The target here is catechol 2,3-dioxygenase from bacteria, in a sequence that may be only one domain of the enzyme. Enzymes of this family open the aromatic ring of catechol. The binder is a 92-residue minibinder. Nothing described below was ever made or assayed: the structures are models, and every effect on binding is a prediction.

Target sequence: MDLKLHHVNYSTKNVKALSDFYKSLFNLTPAHAGAHTQIVSQGYDGQVEFLTDGTTEFHIAPQDLGVAFRTKQSLNPLDRGHIAFRTDDIEAFKTMLNEKGIQFADYGVWAVGGWYQIFLQDPDGTIIEVHQVDYKEAG

Starting binder sequence: SKEKLKKLLKKVFKEEKEIIKNFLKQKFGVDFDDKQMDKVIKILMKKLGKKLKKKGIDVNSPKAIKKIDKELEKLFVDMDEEEFEEIKKEVQ

The predicted pose of the binder on its target:
Amino acid sequence: MDLKLHHVNYSTKNVKALSDFYKSLFNLTPAHAGAHTQIVSQGYDGQVEFLTDGTTEFHIAPQDLGVAFRTKQSLNPLDRGHIAFRTDDIEAFKTMLNEKGIQFADYGVWAVGGWYQIFLQDPDGTIIEVHQVDYKEAG
Amino acid sequence: SKEKLKKLLKKVFKEEKEIIKNFLKQKFGVDFDDKQMDKVIKILMKKLGKKLKKKGIDVNSPKAIKKIDKELEKLFVDMDEEEFEEIKKEVQ
Repeated sequence: MDLKLHHVNYSTKNVKALSDFYKSLFNLTPAHAGAHTQIVSQGYDGQVEFLTDGTTEFHIAPQDLGVAFRTKQSLNPLDRGHIAFRTDDIEAFKTMLNEKGIQFADYGVWAVGGWYQIFLQDPDGTIIEVHQVDYKEAG
Repeated sequence: SKEKLKKLLKKVFKEEKEIIKNFLKQKFGVDFDDKQMDKVIKILMKKLGKKLKKKGIDVNSPKAIKKIDKELEKLFVDMDEEEFEEIKKEVQ
């Protein structure tokens, strides 16, 4: 299974101010001129700004402290934000976590259309997303 | 009734214990152990019970659990550092 750093998420109380800051100083532009479709009906309806420097995506998201309660999940990825890795095989990754006894929050196809998302913590409590795009049930 | 509200609150808090524990860790940086969490839950069940009684919750409604869930979320989202420190002092 392949794993690559894909984006950072900044969960913020002021999306416009933070987005303008990064665009102005770091020349960030929209990451996906129509590519990412948000799902807003599954416990998070914040309007995310998807930015890029040409290599890595930067997701400027409205902070939402209630997500874990509404989704009945053990972790909230929209509290302080998270770092995210993309994989070509989310089921293999989940199997590896289970074999190692590492707990994770299994969100499924949740906030972005076609993305199967899970979240876990590193030993210092940093929230990590791992996702697969164009997800379909394993055969 | 008062006893039915208490039973519903116990069920909801039992099912959401891990969510609450992780919320407090993420927001306030404190990782309570199981005994401490039992005390936290006791305090917050009392608080939420009083709030729901003032709001006139219909415990016989099929929507009672959903309303309790919504008020529980609000209780935690609205919790400030002063409220948290009061709980921490009583639990630790």

The site on the target combines a short helix (Gly66, Ala68, Phe69, Arg70), strand residues (Gln121, Asp122, Gly125, Ile127) and the loops around them (Leu65, Lys72 to Asn76, Asp79, Arg80, Gln103, Pro123, Asp124). It is therefore a greasy patch around Leu65 and Phe69 with charged and polar groups at its edges.

Two binder helices covered it in the starting model. From helix 1, Ile19 and Phe23 lay against the greasy patch, Glu16 formed a salt bridge with target Lys72, and the side chains of Asn22 and Gln26 hydrogen-bonded to the target backbone at Ser74 and Asn76. From helix 3, Leu72, Phe76 and Val77 added greasy contacts, while Asp69 and Glu73 formed salt bridges with target Lys72 and Arg70.

Each candidate below was built on the best design so far, called the reference, and compared with it. Edits were carried forward only when the candidate became the new reference.

### Candidate 1: Phe23 to Glu

The single edit was Phe23 to Glu in helix 1, and it was predicted to impair binding severely, so the reference stayed as it was. Phe23 had packed against target Leu65 and Phe69. With Glu23 the model gave no trustworthy placement, so no new contacts can be read from it. A likely reason is that a negative charge is a poor substitute for an aromatic ring beside two greasy residues.

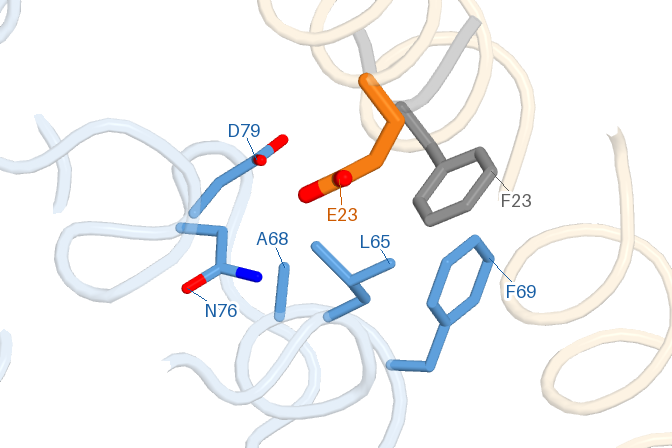
Close-up of Phe23 to Glu, with the old side chain in gray, the new one in orange and target residues Leu65, Ala68, Phe69, Asn76 and Asp79 in blue. Each close-up shows one of several predicted models, with close polar atoms joined by dashes; the text follows the consensus of the predictions, so the two can differ.

### Candidate 2: Leu24 to Phe

Here Leu24 in helix 1 became Phe. The edit was predicted to improve binding, and this design became the new reference. Residue 24 had no steady contact with the target before or after, so the gain can't be traced to the new ring touching the enzyme. What did appear was a contact next door: binder Lys25 now packed against target Gln121 and hydrogen-bonded to it. That may be part of the answer, but the model doesn't show how the two are linked.

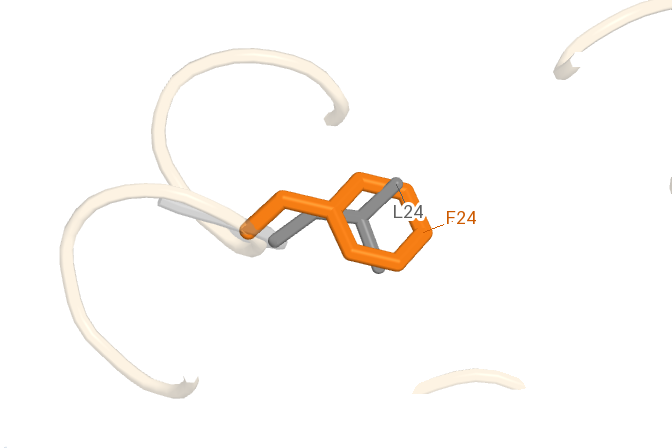
Close-up of Leu24 to Phe, where no target residue lies close enough to be drawn.

### Candidate 3: Lys25 to Arg, Lys27 to Gln

Two helix 1 edits were made together, Lys25 to Arg and Lys27 to Gln. The pair was predicted to improve binding and was carried forward. Arg25 kept both the packing and the hydrogen bond that Lys25 had made with target Gln121. At position 27, packing on target Leu65 survived, while a hydrogen bond from the binder's backbone to Arg80 gave way to one with Asp79. These contacts were traded more than added, so they don't clearly explain the gain, and the two edits can't be separated.

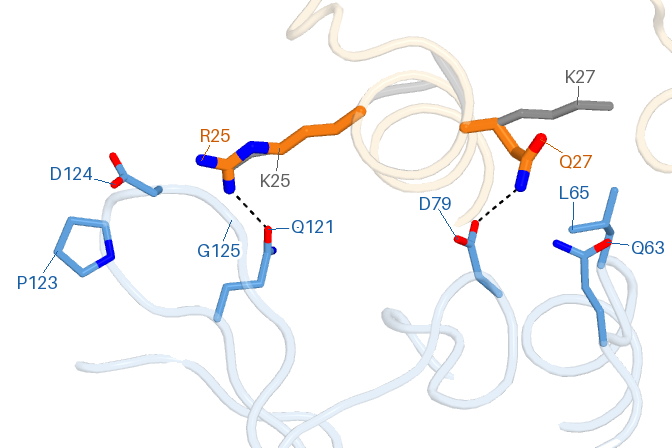
Close-up of Lys25 to Arg and Lys27 to Gln, with target residues Gln63, Leu65, Asp79, Gln121, Pro123, Asp124 and Gly125.

### Candidate 4: Glu18 to Ala, Gln26 to Asn, Phe76 to Gly

This candidate combined Glu18 to Ala and Gln26 to Asn in helix 1 with Phe76 to Gly in helix 3. Together they were predicted to impair binding, and none was kept. Residue 18 only grazed target Ser74 either way. Gln26 had reached the backbone of Asn76 and packed on Ile127; the shorter Asn26 contacted Arg80 instead. Phe76 had packed on target Phe69, and Gly76 hardly met it. Lost side-chain bulk at 26 and 76 may have contributed, though the shares are unknown.

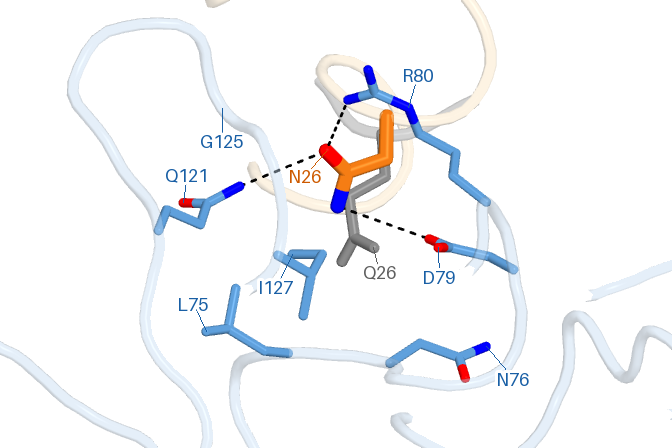
Close-up of Gln26 to Asn, with target residues Leu75, Asn76, Asp79, Arg80, Gln121, Gly125 and Ile127.

### Candidate 5: Glu18 to Pro, Phe23 to Ser

The edits were Glu18 to Pro and Phe23 to Ser, both in helix 1. Predicted binding was essentially unchanged, and the reference was retained. Pro18, like Glu18, made only marginal contact with target Ser74. Ser23 still packed against target Phe69, as Phe23 had, and binder Glu16 now also packed on Lys72. Since Ser is small but uncharged, it may simply be easier to accommodate here than Glu was, although the companion edit could have masked a loss.

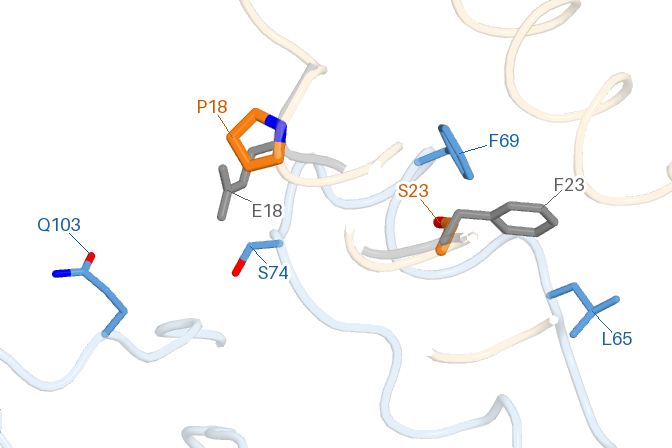
Close-up of Phe23 to Ser and Glu18 to Pro, with target residues Leu65, Phe69, Ser74 and Gln103.

### Candidate 6: Lys2 to Ser, Glu16 to Asn, Lys63 to Asp

Three edits came together: Lys2 to Ser and Glu16 to Asn in helix 1, and Lys63 to Asp in a loop. The set was predicted to improve binding, and it became the reference. Only residue 16 met the target, where Glu16's salt bridge with Lys72 was replaced by a hydrogen bond from Asn16. Residues 2 and 63 had no steady target contact in either version. Giving up a salt bridge wouldn't obviously help, so the contacts leave this gain unexplained, and no single edit can claim it.

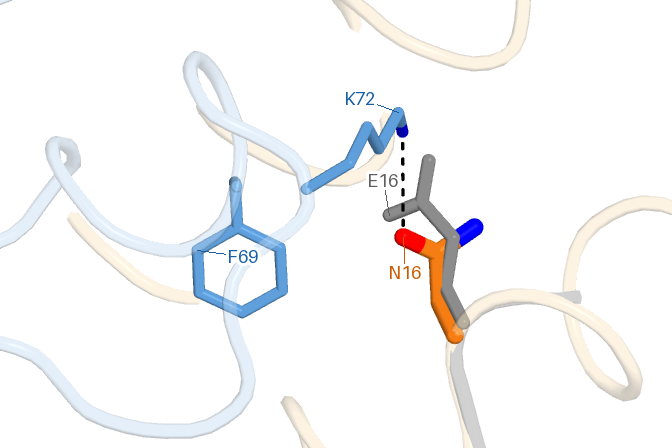
Close-up of Glu16 to Asn, with target residues Phe69 and Lys72.

### Candidate 7: Ile19 to Val, Ile20 to Thr, Gln26 to Glu

Helix 1 took three edits, Ile19 to Val, Ile20 to Thr and Gln26 to Glu. They were predicted to impair binding severely and were dropped. Val19 still packed on target Ala68 and Phe69 but lost Lys72 and Gln73, picking up Ser74. Thr20 lost Ile20's contact with Phe69. Glu26 sat near Asp79, a like charge, and no longer hydrogen-bonded to Asn76 or Arg80. Less greasy contact plus charge repulsion is a reasonable inference for the group as a whole.

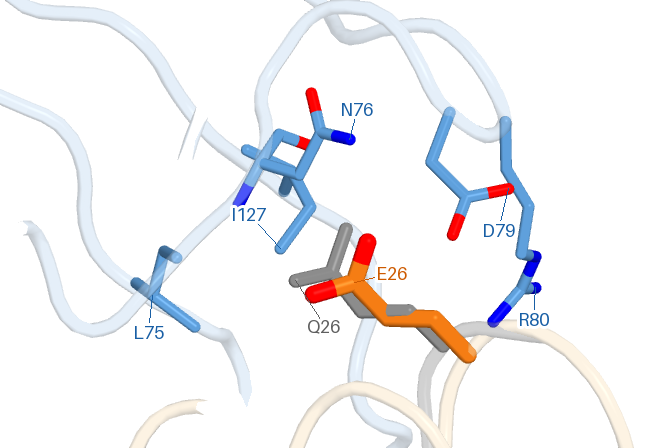
Close-up of Gln26 to Glu, with target residues Leu75, Asn76, Asp79, Arg80 and Ile127.

### Candidate 8: Phe76 to Asp

Phe76 in helix 3 was changed to Asp, alone. Binding was predicted to be severely impaired, and the reference didn't change. Phe76 had packed against target Phe69, aromatic against aromatic. The model with Asp76 wasn't placed with any certainty, so its contacts say nothing useful. The probable cause is a charged side chain where the target offers a greasy one.

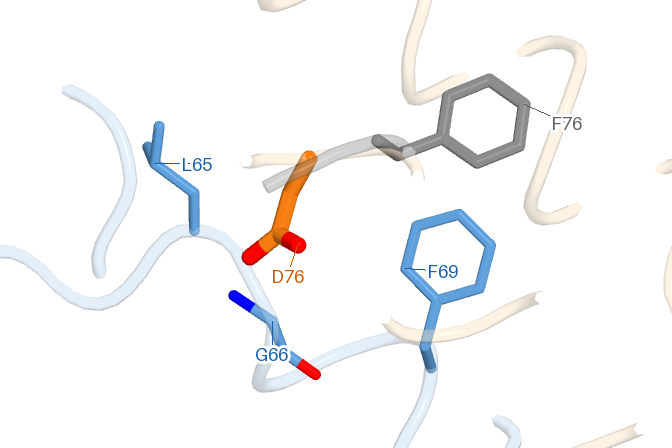
Close-up of Phe76 to Asp, with target residues Leu65, Gly66 and Phe69.

### Candidate 9: Asn16 to Arg

The edit was Asn16 to Arg, near the start of the helix 1 contact surface. It was predicted to impair binding and wasn't carried forward. Asn16 had hydrogen-bonded to target Lys72. Arg16 packed on that same lysine, but with one positive charge close to another. Repulsion between them probably outweighed the extra contact.

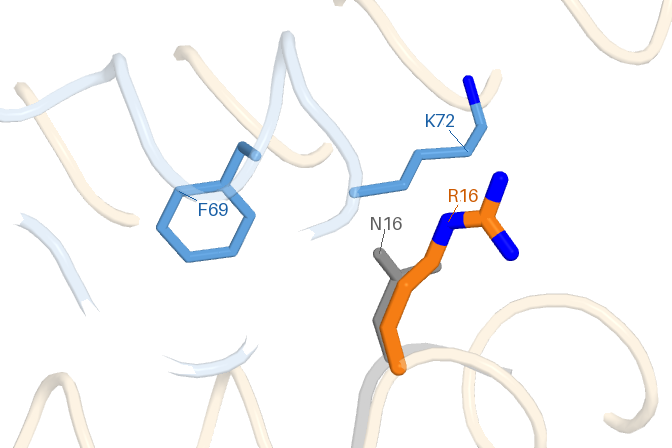
Close-up of Asn16 to Arg, with target residues Phe69 and Lys72.

### Candidate 10: Ile19 to Met

Ile19 in helix 1 was replaced by Met. The edit was predicted to impair binding, so Ile19 stayed in the reference. Ile19 had touched target Ala68, Phe69, Lys72 and Gln73; Met19 kept only the first two. Binder Asn16 also lost its hydrogen bond to Lys72. Both side chains are greasy, so the difference may lie in shape, with the flexible Met filling this spot less well.

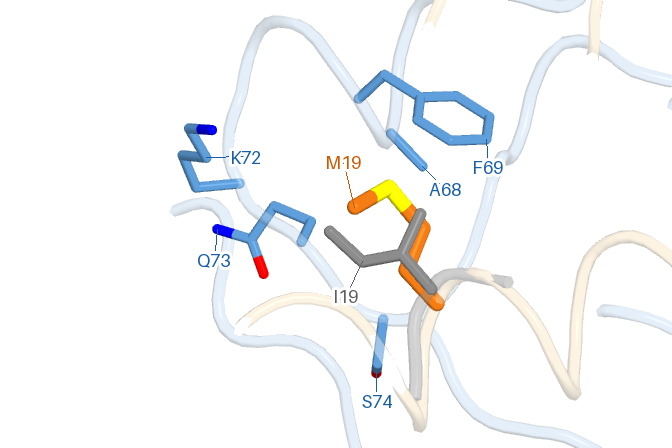
Close-up of Ile19 to Met, with target residues Ala68, Phe69, Lys72, Gln73 and Ser74.

### Candidate 11: Phe23 to Trp, Arg25 to Asn

Two helix 1 edits were paired, Phe23 to Trp and Arg25 to Asn. The pair was predicted to impair binding severely, and the reference stood. Trp23 still packed on target Phe69. Asn25, however, only brushed Gln121, losing Arg25's hydrogen bonds to that residue and to the backbone of Pro123. Nearby, Ile19, Asn22 and Gln27 each lost a packing contact, while Gln26 gained one with Leu75. A larger ring and a shorter polar side chain could each have disturbed the fit, and the pair doesn't say which mattered more.

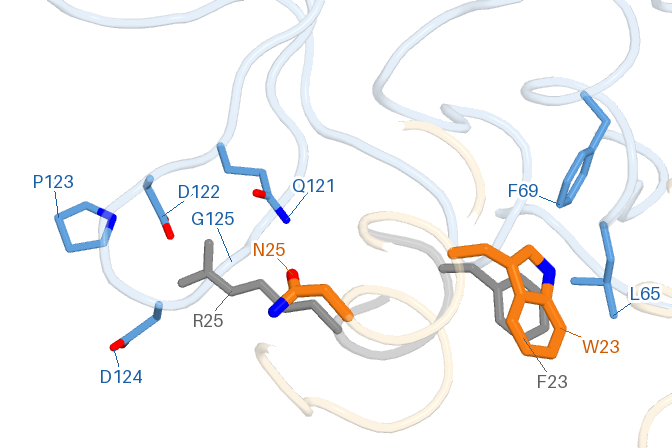
Close-up of Arg25 to Asn and Phe23 to Trp, with target residues Leu65, Phe69, Gln121, Asp122, Pro123, Asp124 and Gly125.

### Candidate 12: Phe76 to Val

In helix 3, Phe76 became Val. This was predicted to impair binding, and Phe76 was retained. Val76 still packed on target Phe69, and neighboring Val77 joined it there. Against that, Leu72 lost its packing on Phe69, and Arg25 and Gln27 lost hydrogen bonds to Pro123 and Arg80. Val is greasy but smaller and not aromatic, which may be why it couldn't fully stand in for Phe.

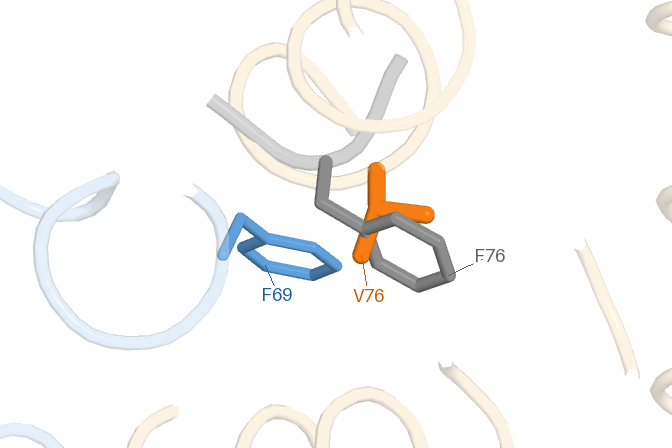
Close-up of Phe76 to Val, with target residue Phe69.

### Candidate 13: Leu72 to Lys, Phe76 to Met

Helix 3 received Leu72 to Lys and Phe76 to Met. Severely impaired binding was predicted for the pair, and neither edit was kept. Leu72 had packed on target Phe69, whereas Lys72 of the binder barely reached it. Met76 did keep packing on Phe69. Hydrogen bonds from Asn16 to target Lys72 and from the backbone of Gln27 to Arg80 also disappeared. Placing a charge beside a greasy ring is a plausible part of the cause, but the Met edit may have added to it.

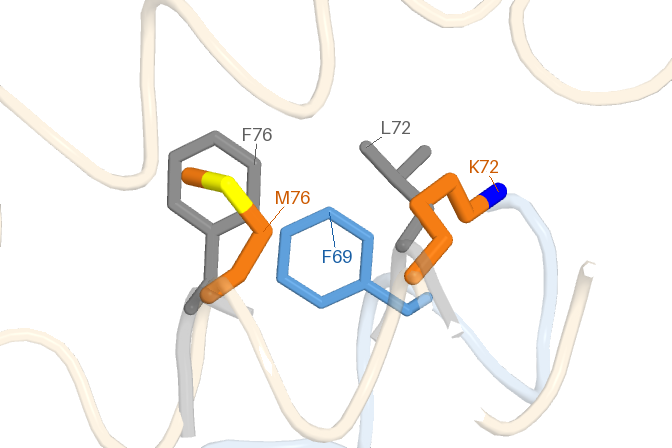
Close-up of Phe76 to Met and Leu72 to Lys, with target residue Phe69.

### Candidate 14: Gln26 to Gly, Gln27 to Asn, Glu73 to Tyr

The edits were Gln26 to Gly and Gln27 to Asn in helix 1, plus Glu73 to Tyr in helix 3. As a set they were predicted to impair binding severely, leaving the reference in place. Gly26 lost the hydrogen bonds with Asn76 and Arg80 and the packing on Ile127. Asn27 hardly touched Leu65. Tyr73 still packed on Gly66 and Phe69 but lost the salt bridge with Arg70. Contacts were lost at all three positions, so the damage can't be divided among them.

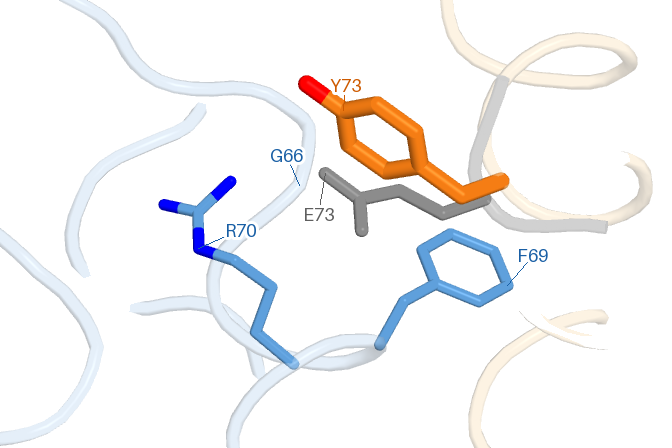
Close-up of Glu73 to Tyr, with target residues Gly66, Phe69 and Arg70.

### Candidate 15: Asn22 to Arg, Leu72 to Ala

Asn22 to Arg in helix 1 was combined with Leu72 to Ala in helix 3. Binding was predicted to be severely impaired, and both edits were discarded. Asn22 had hydrogen-bonded to the backbone of Ser74 and to Gln121 while packing on Leu75; Leu72 had packed on Phe69. The new model was too uncertain to show what replaced those contacts. Arg is much bulkier than Asn and Ala much smaller than Leu, so either could have spoiled the fit.

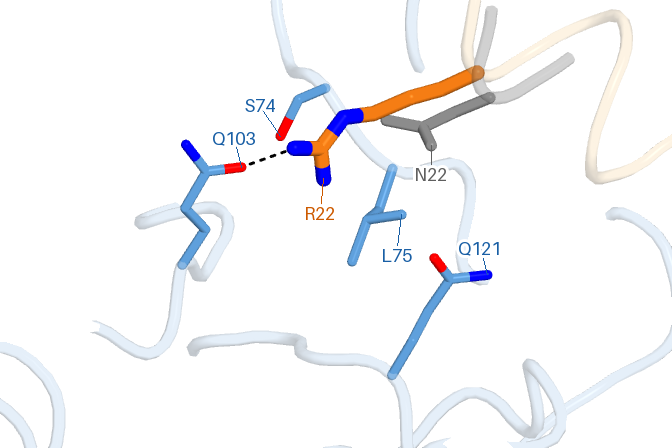
Close-up of Asn22 to Arg, with target residues Ser74, Leu75, Gln103 and Gln121.

### Candidate 16: Val77 to Asn

Val77, in helix 3, was changed to Asn. The edit was predicted to impair binding and went no further. Val77 had packed on target Leu65. Asn77 instead hydrogen-bonded to the backbone of Leu65, and binder Phe23 picked up packing on that residue. The new hydrogen bond evidently didn't compensate in the prediction, perhaps because a polar side chain suits this greasy spot less well.

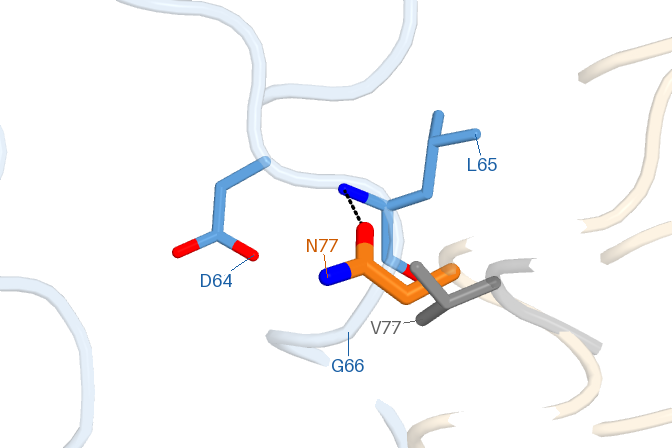
Close-up of Val77 to Asn, with target residues Asp64, Leu65 and Gly66.

### Candidate 17: Asn22 to Ala, Gln26 to Glu

Helix 1 carried Asn22 to Ala and Gln26 to Glu. The two were predicted to impair binding severely, and the reference was unchanged. Ala22 lost the hydrogen bonds to Ser74 and Gln121 and the packing on Leu75. Glu26 kept its hydrogen bond to the backbone of Asn76 but came close to the like-charged Asp79. Arg25 and Gln27 lost contacts as well. Missing polar groups at 22 and repulsion at 26 both fit the result, in unknown proportion.

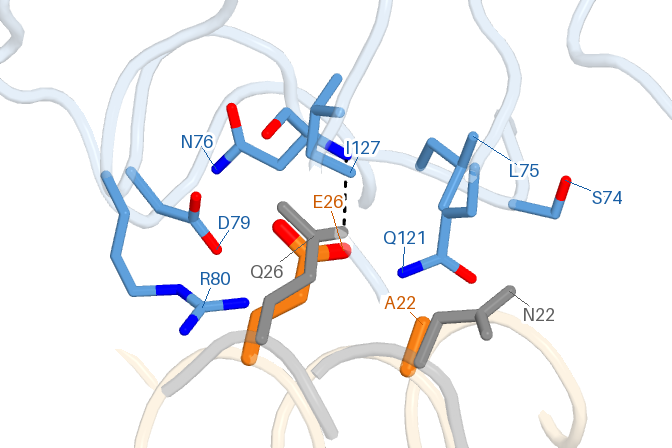
Close-up of Gln26 to Glu and Asn22 to Ala, with target residues Ser74, Leu75, Asn76, Asp79, Arg80, Gln121 and Ile127.

### Candidate 18: Glu73 to Gln, Phe76 to Tyr

Two conservative-looking helix 3 edits were joined, Glu73 to Gln and Phe76 to Tyr. Even so, they were predicted to impair binding severely, and neither was adopted. Glu73 had formed a salt bridge with target Arg70 and packed around it; Phe76 had packed on Phe69. The model offered no dependable view of the new side chains. Gln lacks the charge needed to pair with Arg70, and Tyr adds a polar group to a greasy contact, so either may be involved.

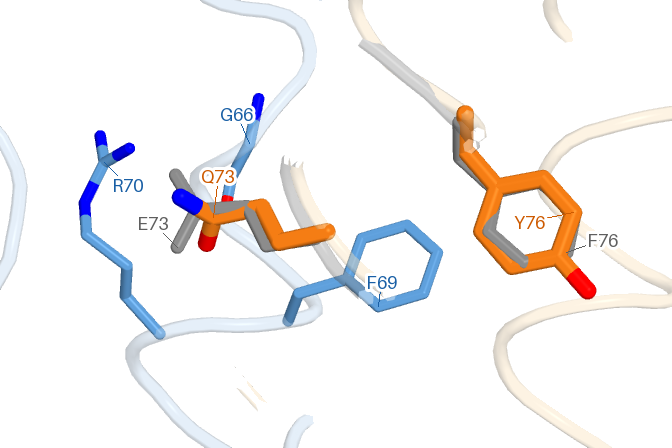
Close-up of Glu73 to Gln and Phe76 to Tyr, with target residues Gly66, Phe69 and Arg70.

### Candidate 19: Glu73 to Leu

Glu73 in helix 3 became Leu, with nothing else altered. This was predicted to impair binding, and Glu73 remained. Leu73 packed on the same three target residues as before, Gly66, Phe69 and Arg70. Only the salt bridge with Arg70 was gone, which makes the lost charge pairing the likeliest explanation.

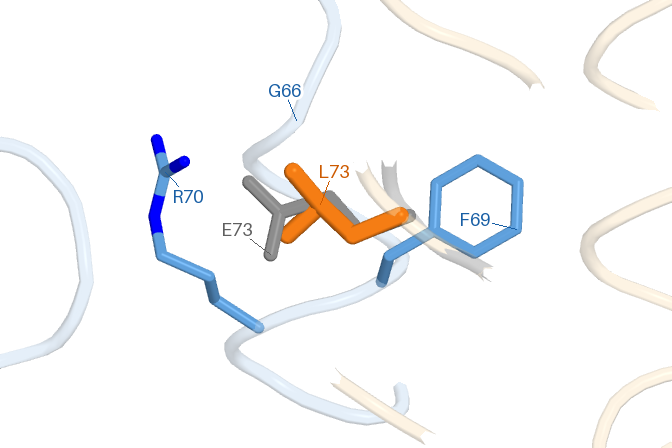
Close-up of Glu73 to Leu, with target residues Gly66, Phe69 and Arg70.

### What this target wants

The overall best design was candidate 6, which carried Lys2 to Ser, Glu16 to Asn, Leu24 to Phe, Lys25 to Arg, Lys27 to Gln and Lys63 to Asp. It was predicted to bind far better than the starting design.

Best binder sequence: SSEKLKKLLKKVFKENKEIIKNFFRQQFGVDFDDKQMDKVIKILMKKLGKKLKKKGIDVNSPDAIKKIDKELEKLFVDMDEEEFEEIKKEVQ

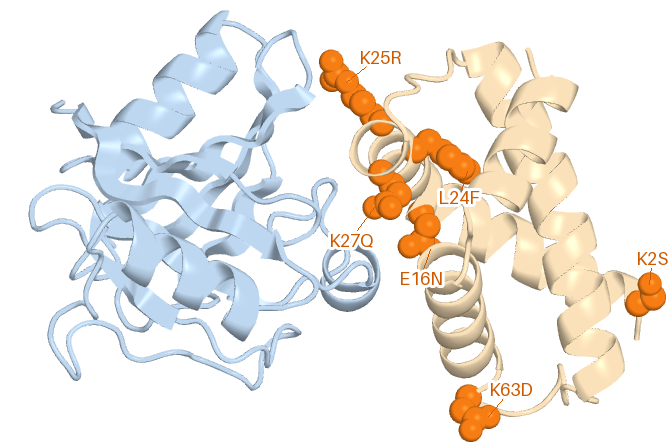
The whole final complex, with the target in pale blue, the binder in pale orange and the side chains that differ from the start as orange spheres.

The predictions favor a greasy core on the binder facing target Leu65 and Phe69. Phe76 is its clearest member: Asp and Val each did worse alone, and Gly, Met and Tyr did worse in combinations. Ile19 was preferred to Met, and Val77 to Asn. Leu72 probably belongs here too, although Lys and Ala were only tried alongside other edits. Position 23 needs more caution. Glu was strongly disfavored, Ser in a pair made no difference, and Trp was seen only in a poor pair.

Around that core, charge should complement the target. Glu73 suits Arg70, and its replacement by Leu is the cleanest evidence for that salt bridge. Near Lys72, a positive side chain at position 16 is best avoided; Asn is favored there, though it arrived with two other edits. Near Asp79, Glu at position 26 looks unwise, but both tests included other edits.

Polar side chains of the right size seem to suit the remaining edge: Asn22 toward Ser74 and Gln121, Arg25 toward Gln121 and Pro123, and Gln26 toward Asn76. Every replacement tried at 22 and 26 came in a losing combination, as did Asn at 25, so these are reasonable defaults rather than isolated findings. Finally, Leu24 to Phe was predicted to help without touching the target, a reminder that contacts alone don't account for every gain.